Engineer: The target is a glutaredoxin domain-containing protein from the CS clade: MALRCNMRPVSAATTSRRSAIAVTKPASVSRNFAVRVSASAGPVNGMSPELKKSIDDLIATNKIVVFMKGTRQFPMCGFSNTVVQILNVMEVPYQTVNILEDDAVRSGMKEYSQWPTFPQVYINGEFFGGCDIMIEAYQSGELKEQLEIALNS

The starting design is a 76-residue minibinder: SKEELIAQLRRMKLMVLALIKRANQFIEEYEKEGSVNEKKFLAHLRNSQRVFRFIGRYFEENKEYITKEDIEEVLQ

Predicted starting complex, target first:
């Protein structure tokens, strides 16, 4: 089954004048993570200090974060869609970041997580895995346990 | 299909390579600083466990369809 991408219109990600990613979008739809990452097109090995801090803060302050292709309403890749569907079935709150809107985030997250593909799921401040790992953990019951720990901590 | 099988084997190869790359970073950190960030190292170990559990289950569930030639193609 080739469930790689979904061709859907993308809702605009909210952005602001800050150089931070979508997490720091004070009521604007400007280039979210990216807008201000034009100023953070920084160090060669992936991520400007400002962008890294924004990612650190996002992951630390949200129990579940998914870096994905598209938005939760309109995933643009079958792998990203599968992760969203799993999380929706489990009825847990989660944040998403659309890496298609920002090349600096897309390339930087590969270094940050040391993981070559998307989606990338973070649970309780820790990289958990991508689509295949989410499916396995969902089927084995590990995901339920980890989400319960994260949400009750 | 055979194309989907090969694609999955290639994704699993990428997962293992990522684990090795990350392990090497911990070795470099230890050599330079005399210690490693324990929280990050334990997270890496947990991620590694999830990856190998997935790979093991995939092979067990698909062993009738995976040929030696498939493995050789992916590993070259």
């Amino acid at each position: 089954m080739a469930l790689r991408c979904n061709m859907r219109p993308v809702s605009a990600a909210t952005t602001s004048r800050r150089s931070a990613i979508a997490v720091t979008k004070p009521a604007s739809v400007s280039r979210n993570f990216a807008v201000r990452v034009s100023a953070s097109a920084g160090p060669v090995n992936g991520m400007s200090p400002e962008l890294k801090k924004s990612i650190d803060d996002l992951i630390a302050t949200n129990k579940i974060v998914v870096f994905m292709k598209g938005t939760r309403q309109f995933p643009m890749c079958g792998f990203s869609n599968t992760v969203v569907q799993i999380l929706n079935v489990m009825e847990v709150p989660y944040q998403t970041v659309n890496i298609l809107e920002d090349d600096a985030v897309r390339s930087g997250m590969k270094e940050y997580s040391q993981w070559p593909t998307f989606p990338q799921v973070y649970i309780n401040g820790e990289f958990f895995g991508g689509c295949d790992i989410m499916i396995e953990a969902y089927q084995s019951g590990e995901l339920k346990e980890q989400l319960e720990i994260a949400l009750n901590s | 299909s055979k194309e989907e099988l090969i694609a999955q084997l290639r994704r699993m190869k990428l997962m293992v390579l990522a684990l090795i790359k990350r392990a090497n970073q911990f070795i470099e950190e230890y050599e330079k600083e005399g210690s490693v960030n324990e929280k990050k190292f334990l997270a890496h170990l947990r991620n590694s466990q999830r990856v190998f559990r997935f790979i093991g289950r995939y092979f067990e569930e698909n062993k009738e369809y995976i040929t030696k030639e498939d493995i050789e193609e992916v590993l070259q």

Where do they meet?

Analyst: Two binder helices cover a site where the target's hydrophobic W115, F127, F128 and I133 lie among its acidic E126, D132, E136 and E142. The first helix runs past the target's Q114 to T117 loop, and the second crosses the strand carrying F127 and the helix carrying E136. Every structure and effect on binding here is computed, not measured.

Engineer: Should I expect N37D in the binder to boost binding?

Analyst: Yes, a boost is predicted. This loop position has no steady target contact as either asparagine or aspartate, and binder K21 loses its salt bridge to target E111, so the contacts don't explain the gain. This mutant becomes the parent, the design that further substitutions build on.

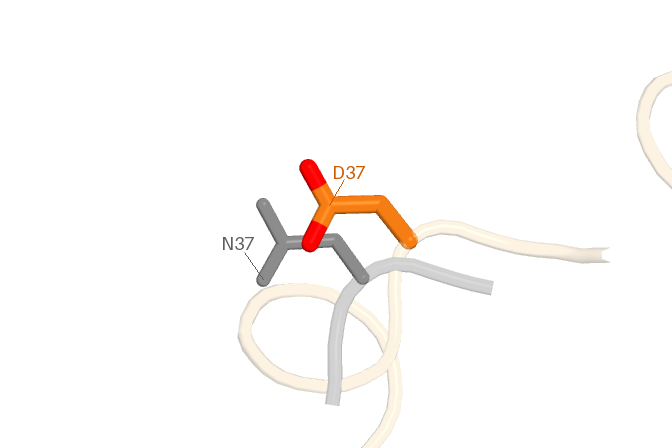
Binder substitution N37D, with the old side chain gray and the new one orange; target residues, blue in close-ups, are too distant to appear. Throughout, dashed lines are the polar contacts of just the one model drawn; the text counts only contacts that most of the models share.

Engineer: Does the M15E/F54Y mutant still hold onto the target as well?

Analyst: Yes, about as well in the prediction, so the parent stays. Binder E15 keeps methionine's contact with target W115 but puts a negative charge near target D132. Binder Y54 touches target D132 and E136 but loses phenylalanine's contact with I133. The two effects could be small or could cancel.

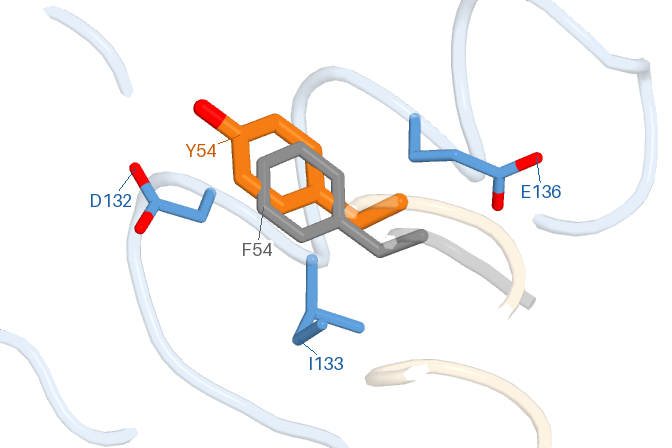
F54Y beside target D132, I133 and E136.

Engineer: What happens to binding if we go with R46H/R50F?

Analyst: It is predicted to get far weaker. In the parent, both arginines form salt bridges with target E126, and R50 also hydrogen-bonds to the target backbone at F127 and F128. Phenylalanine's side chain can do neither, a plausible cause, though the mutant cannot be placed reliably enough to read its contacts.

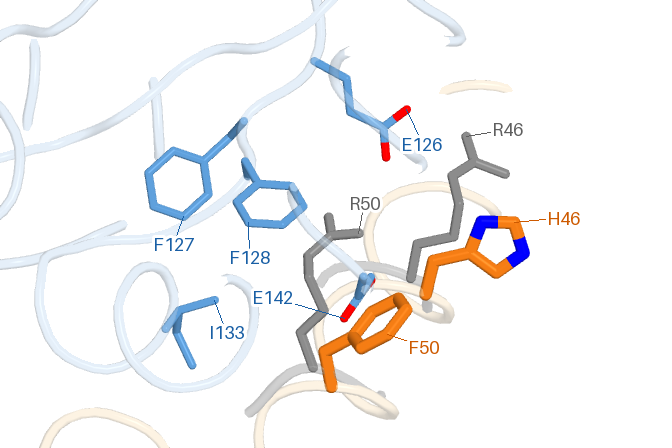
R46H/R50F laid onto the parent's pose, with target E126, F127, F128, I133 and E142.

Engineer: Is R46H alone going to bind worse?

Analyst: Yes, worse, by prediction. The shorter, mostly neutral histidine loses the salt bridge to target E126, and a new contact there from binder K39 apparently doesn't compensate. The decline is smaller than the double mutant's, suggesting that R50F does harm of its own.

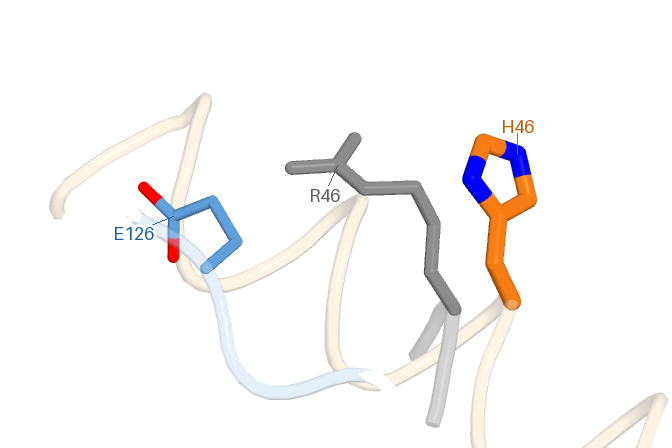
R46H beside target E126.

Engineer: Any binding penalty from L19V?

Analyst: None is predicted, and no bonus either. The leucine only grazes target W115, so valine probably gives up little by losing touch. Binder N47 gains a hydrogen bond to the backbone of target F128, but the substitution isn't kept.

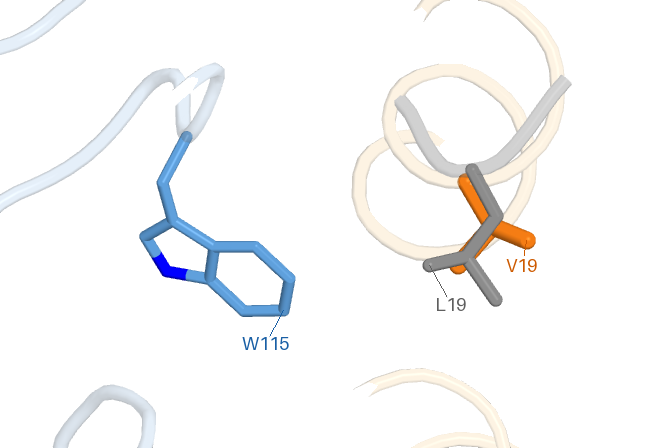
L19V beside target W115.

Engineer: Should I expect a boost from R53N/F54H?

Analyst: No, expect a decline. Binder N53 loses arginine's salt bridge to target E142. Binder H54 still lies against target D132 and I133 but no longer against E136. Either the lost charge or the smaller, more polar ring could be responsible.

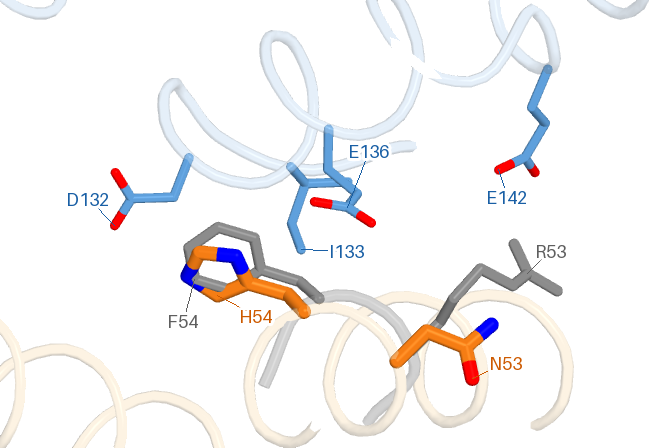
R53N/F54H with target D132, I133, E136 and E142.

Engineer: Does the L14F mutant hold on as well as the parent?

Analyst: No, its predicted hold is far weaker. Both side chains only brush target P116. Binder Q25 loses a hydrogen bond to target Q114, while binder K21 gains contacts with target E111 and Q114. The bulky ring may disturb how the first helix sits, but the contacts don't account for so large a drop.

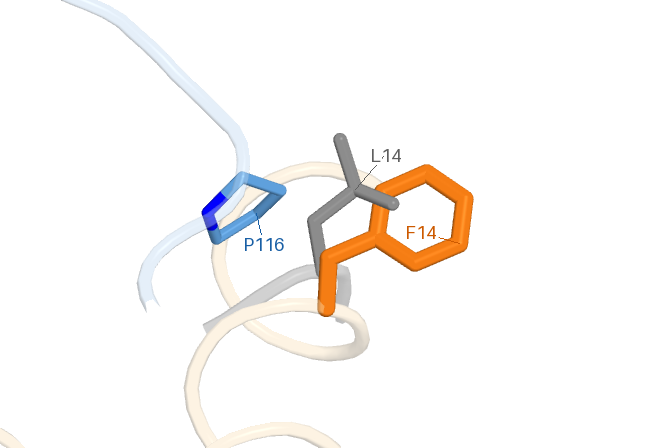
L14F beside target P116.

Engineer: What happens if we go with F54Y/K63Y?

Analyst: Predicted binding improves, and this becomes the parent. Binder Y54 rests on target D132, I133 and E136 as phenylalanine does, and its hydroxyl may suit that partly polar surface. Binder position 63 has no lasting target contact before or after, and binder Q8 loses its hydrogen bond to target D132. Neither substitution can be credited alone.

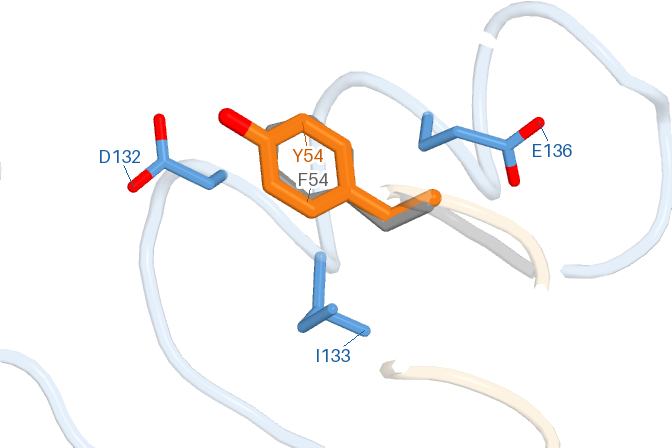
F54Y with target D132, I133 and E136.

Engineer: Is the N47L mutant going to bind worse?

Analyst: No, it is modelled to bind better, and it is the new parent. Asparagine lies against target F127, while leucine reaches both F127 and W115, so a hydrophobic side chain seems to suit these aromatic rings. Elsewhere, binder R22 gains a hydrogen bond to the backbone of target S113, and binder Q25 and V51 settle against target Q114 and I133, respectively.

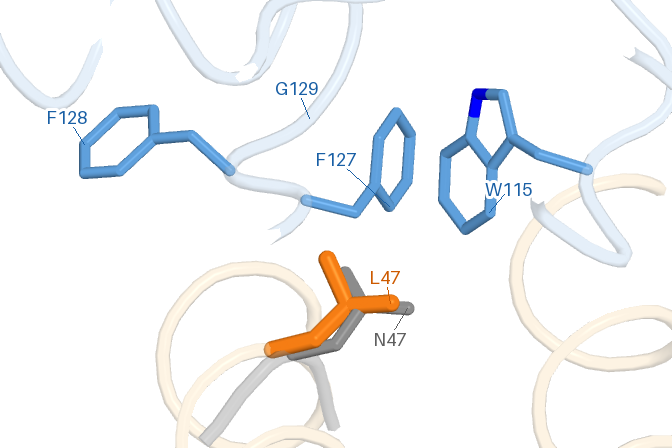
N47L with target W115, F127, F128 and G129.

Engineer: Any penalty from R11M/L14E?

Analyst: Yes, a penalty is predicted. Binder R11 lies against target F79 and pairs with D132, and methionine trades both for contact with target T117. Binder E14 loses leucine's light touch on target P116 and T117. The salt bridge from binder R46 to target E126 also goes, so the blame is hard to assign.

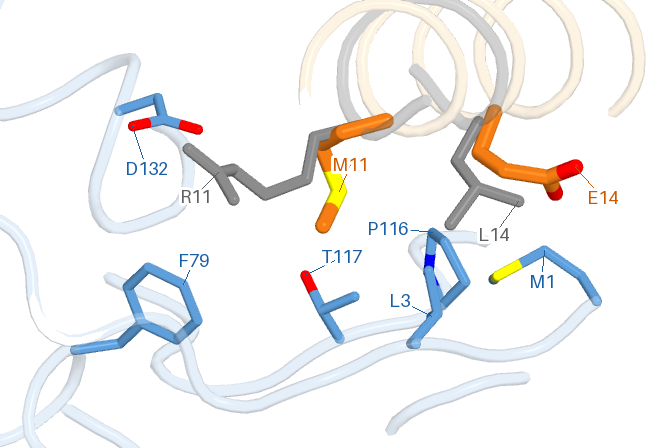
R11M/L14E with target residues including F79, P116, T117 and D132.

Engineer: Should I expect R57P to boost binding?

Analyst: No, expect a decline. Proline gives up the salt bridge to target E136 and, lacking a backbone NH, may also distort the second helix. The binder shifts, its Y54 gaining a hydrogen bond to target D132 while its V51 leaves target I133.

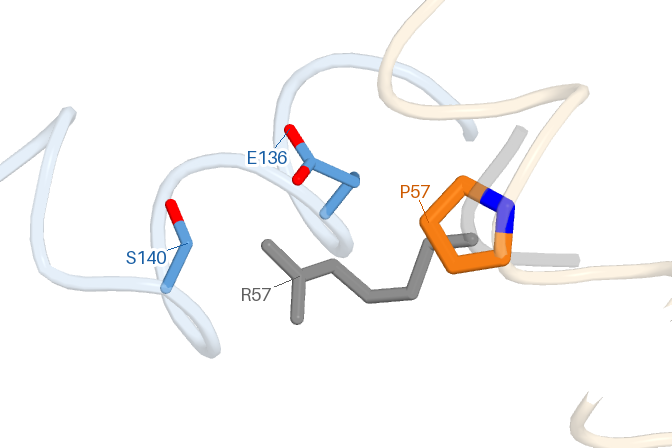
R57P with target E136 and S140.

Engineer: Does the R11W mutant still hold on as well?

Analyst: No, it is predicted to hold on far less well. Tryptophan touches target T117 and hydrogen-bonds to D132, but arginine's salt bridge and its contact with target F79 are gone. A bulky neutral donor seems a poor replacement for a flexible positive charge.

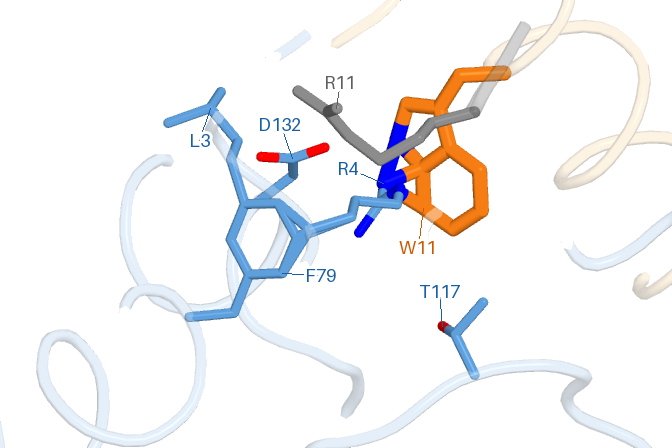
R11W with target residues including F79, T117 and D132.

Engineer: What happens with R22S/Y54N?

Analyst: Computed binding gets far weaker. Binder S22 loses the hydrogen bond to target S113 and hardly reaches Q114. Binder N54 gains a hydrogen bond to the backbone of target D132 but loses contact with E136, and binder V51 leaves target I133. Shortening either side chain could loosen the fit.

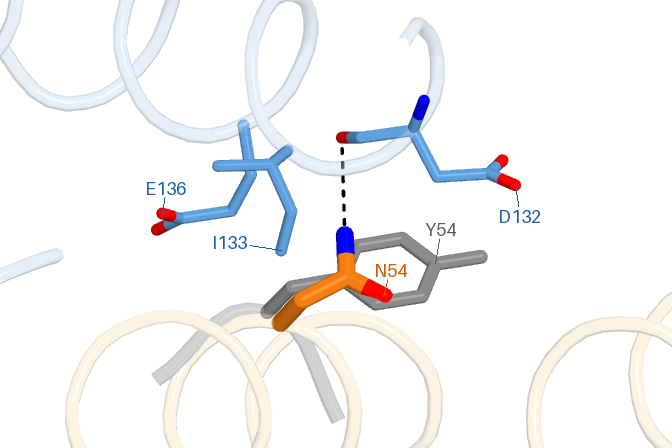
Y54N with target D132, I133 and E136, the parent laid onto the mutant's pose.

Engineer: Is L14I going to bind worse?

Analyst: No, about equally in the prediction, so the parent stays. Isoleucine sits more firmly against target P116 than leucine does, to no evident benefit. Similar size and hydrophobicity probably explain the tolerance.

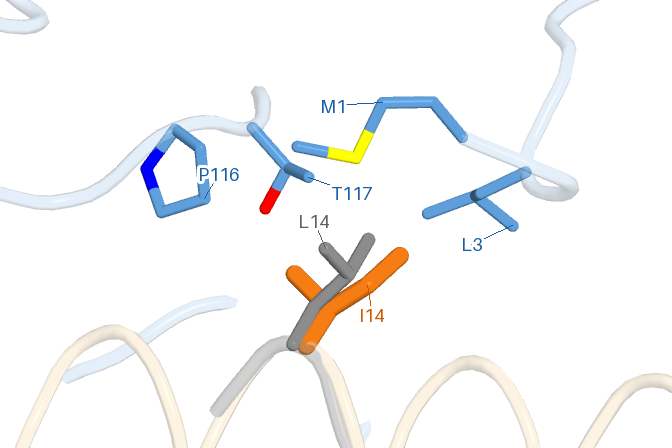
L14I with target M1, L3, P116 and T117.

Engineer: Any binding penalty from A18R?

Analyst: Yes, a predicted penalty. Arginine keeps alanine's contact with target W115 and adds P116, but binder R22 loses its hydrogen bond to target S113, and binder Q25 its packing against target Q114. The long side chain may crowd its neighbours away from this loop.

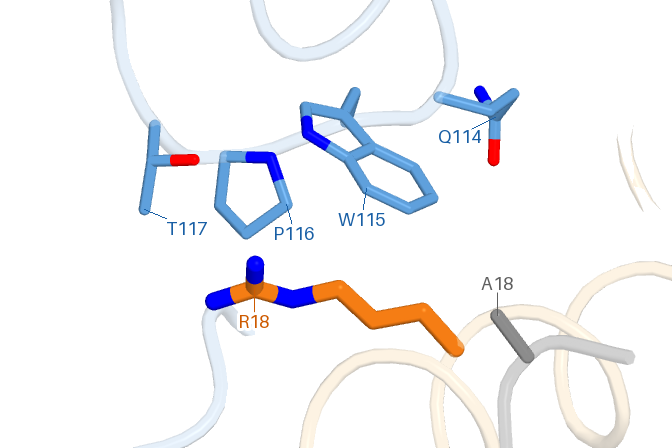
A18R with target Q114, W115, P116 and T117.

Engineer: Should I expect a boost from R22A/R57E?

Analyst: No, a decline is expected. Binder A22 cannot make arginine's hydrogen bond to target S113, and binder E57 puts an acid against target E136 in place of a salt bridge. The pose shifts, and binder R50 loses its bridge to target E142. Both substitutions may contribute.

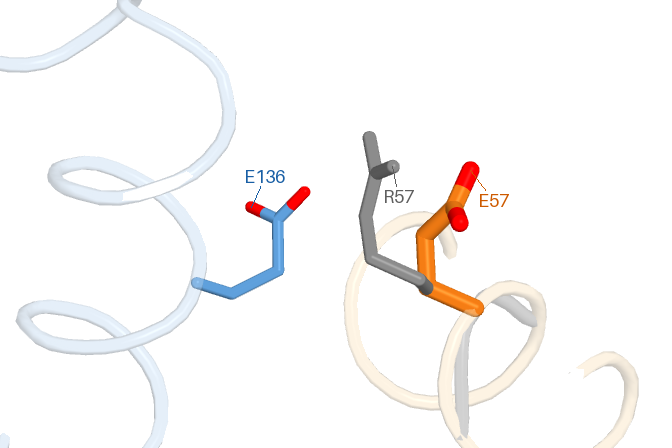
R57E with target E136, the parent laid onto the mutant's pose.

Engineer: Does the R11M/A43K mutant hold on as well as the parent?

Analyst: No, less well, as modelled. Binder M11 again exchanges target F79 and D132 for T117. Binder K43 touches target E126 as alanine does, without forming a salt bridge. Losing R11 is the likelier cause, given the other mutants there, though this pair doesn't isolate it.

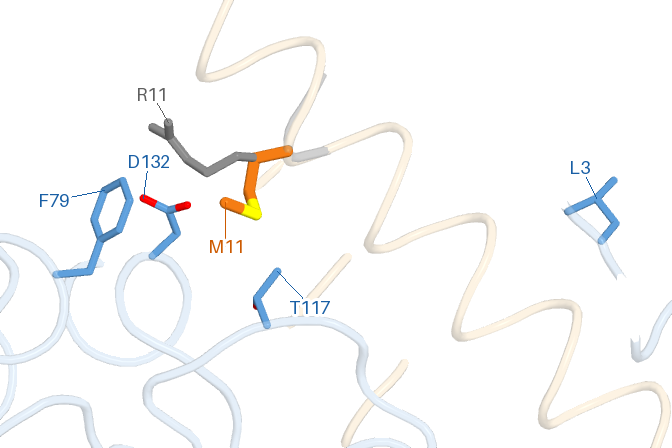
R11M with target L3, F79, T117 and D132.

Engineer: Which design comes out best overall?

Analyst: The one carrying N37D/N47L/F54Y/K63Y, which has a confidently modelled interface and is predicted to bind far better than the start: SKEELIAQLRRMKLMVLALIKRANQFIEEYEKEGSVDEKKFLAHLRLSQRVFRYIGRYFEENYEYITKEDIEEVLQ

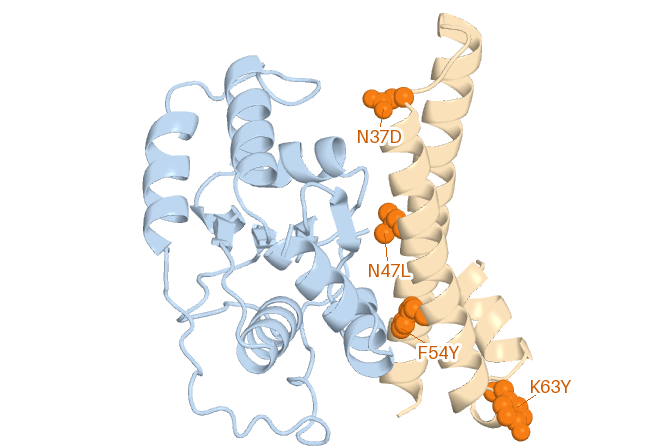
The final complex, target pale blue and binder pale orange, with side chains that differ from the start as orange spheres.

Engineer: So what does this target want from a binder?

Analyst: The predictions favor a hydrophobic centre bordered by arginines. Binder M15, A18, L47 and V51 cover target W115, with L47 also reaching F127, and an aromatic ring at binder position 54, tyrosine in the best design, lies over target I133. Around them, binder R11 pairs with target D132, R46 with E126, R50 and R53 with E142, and R57 with E136. Binder R22 and R50 also hydrogen-bond to the target backbone.

The predictions argue against replacing those arginines, most directly at 11, 46 and 57, where single substitutions lose ground. They also favor keeping binder position 18 small and position 14 leucine or isoleucine rather than phenylalanine. Smaller polar residues at 54 look unfavorable too, though that evidence comes only from double mutants.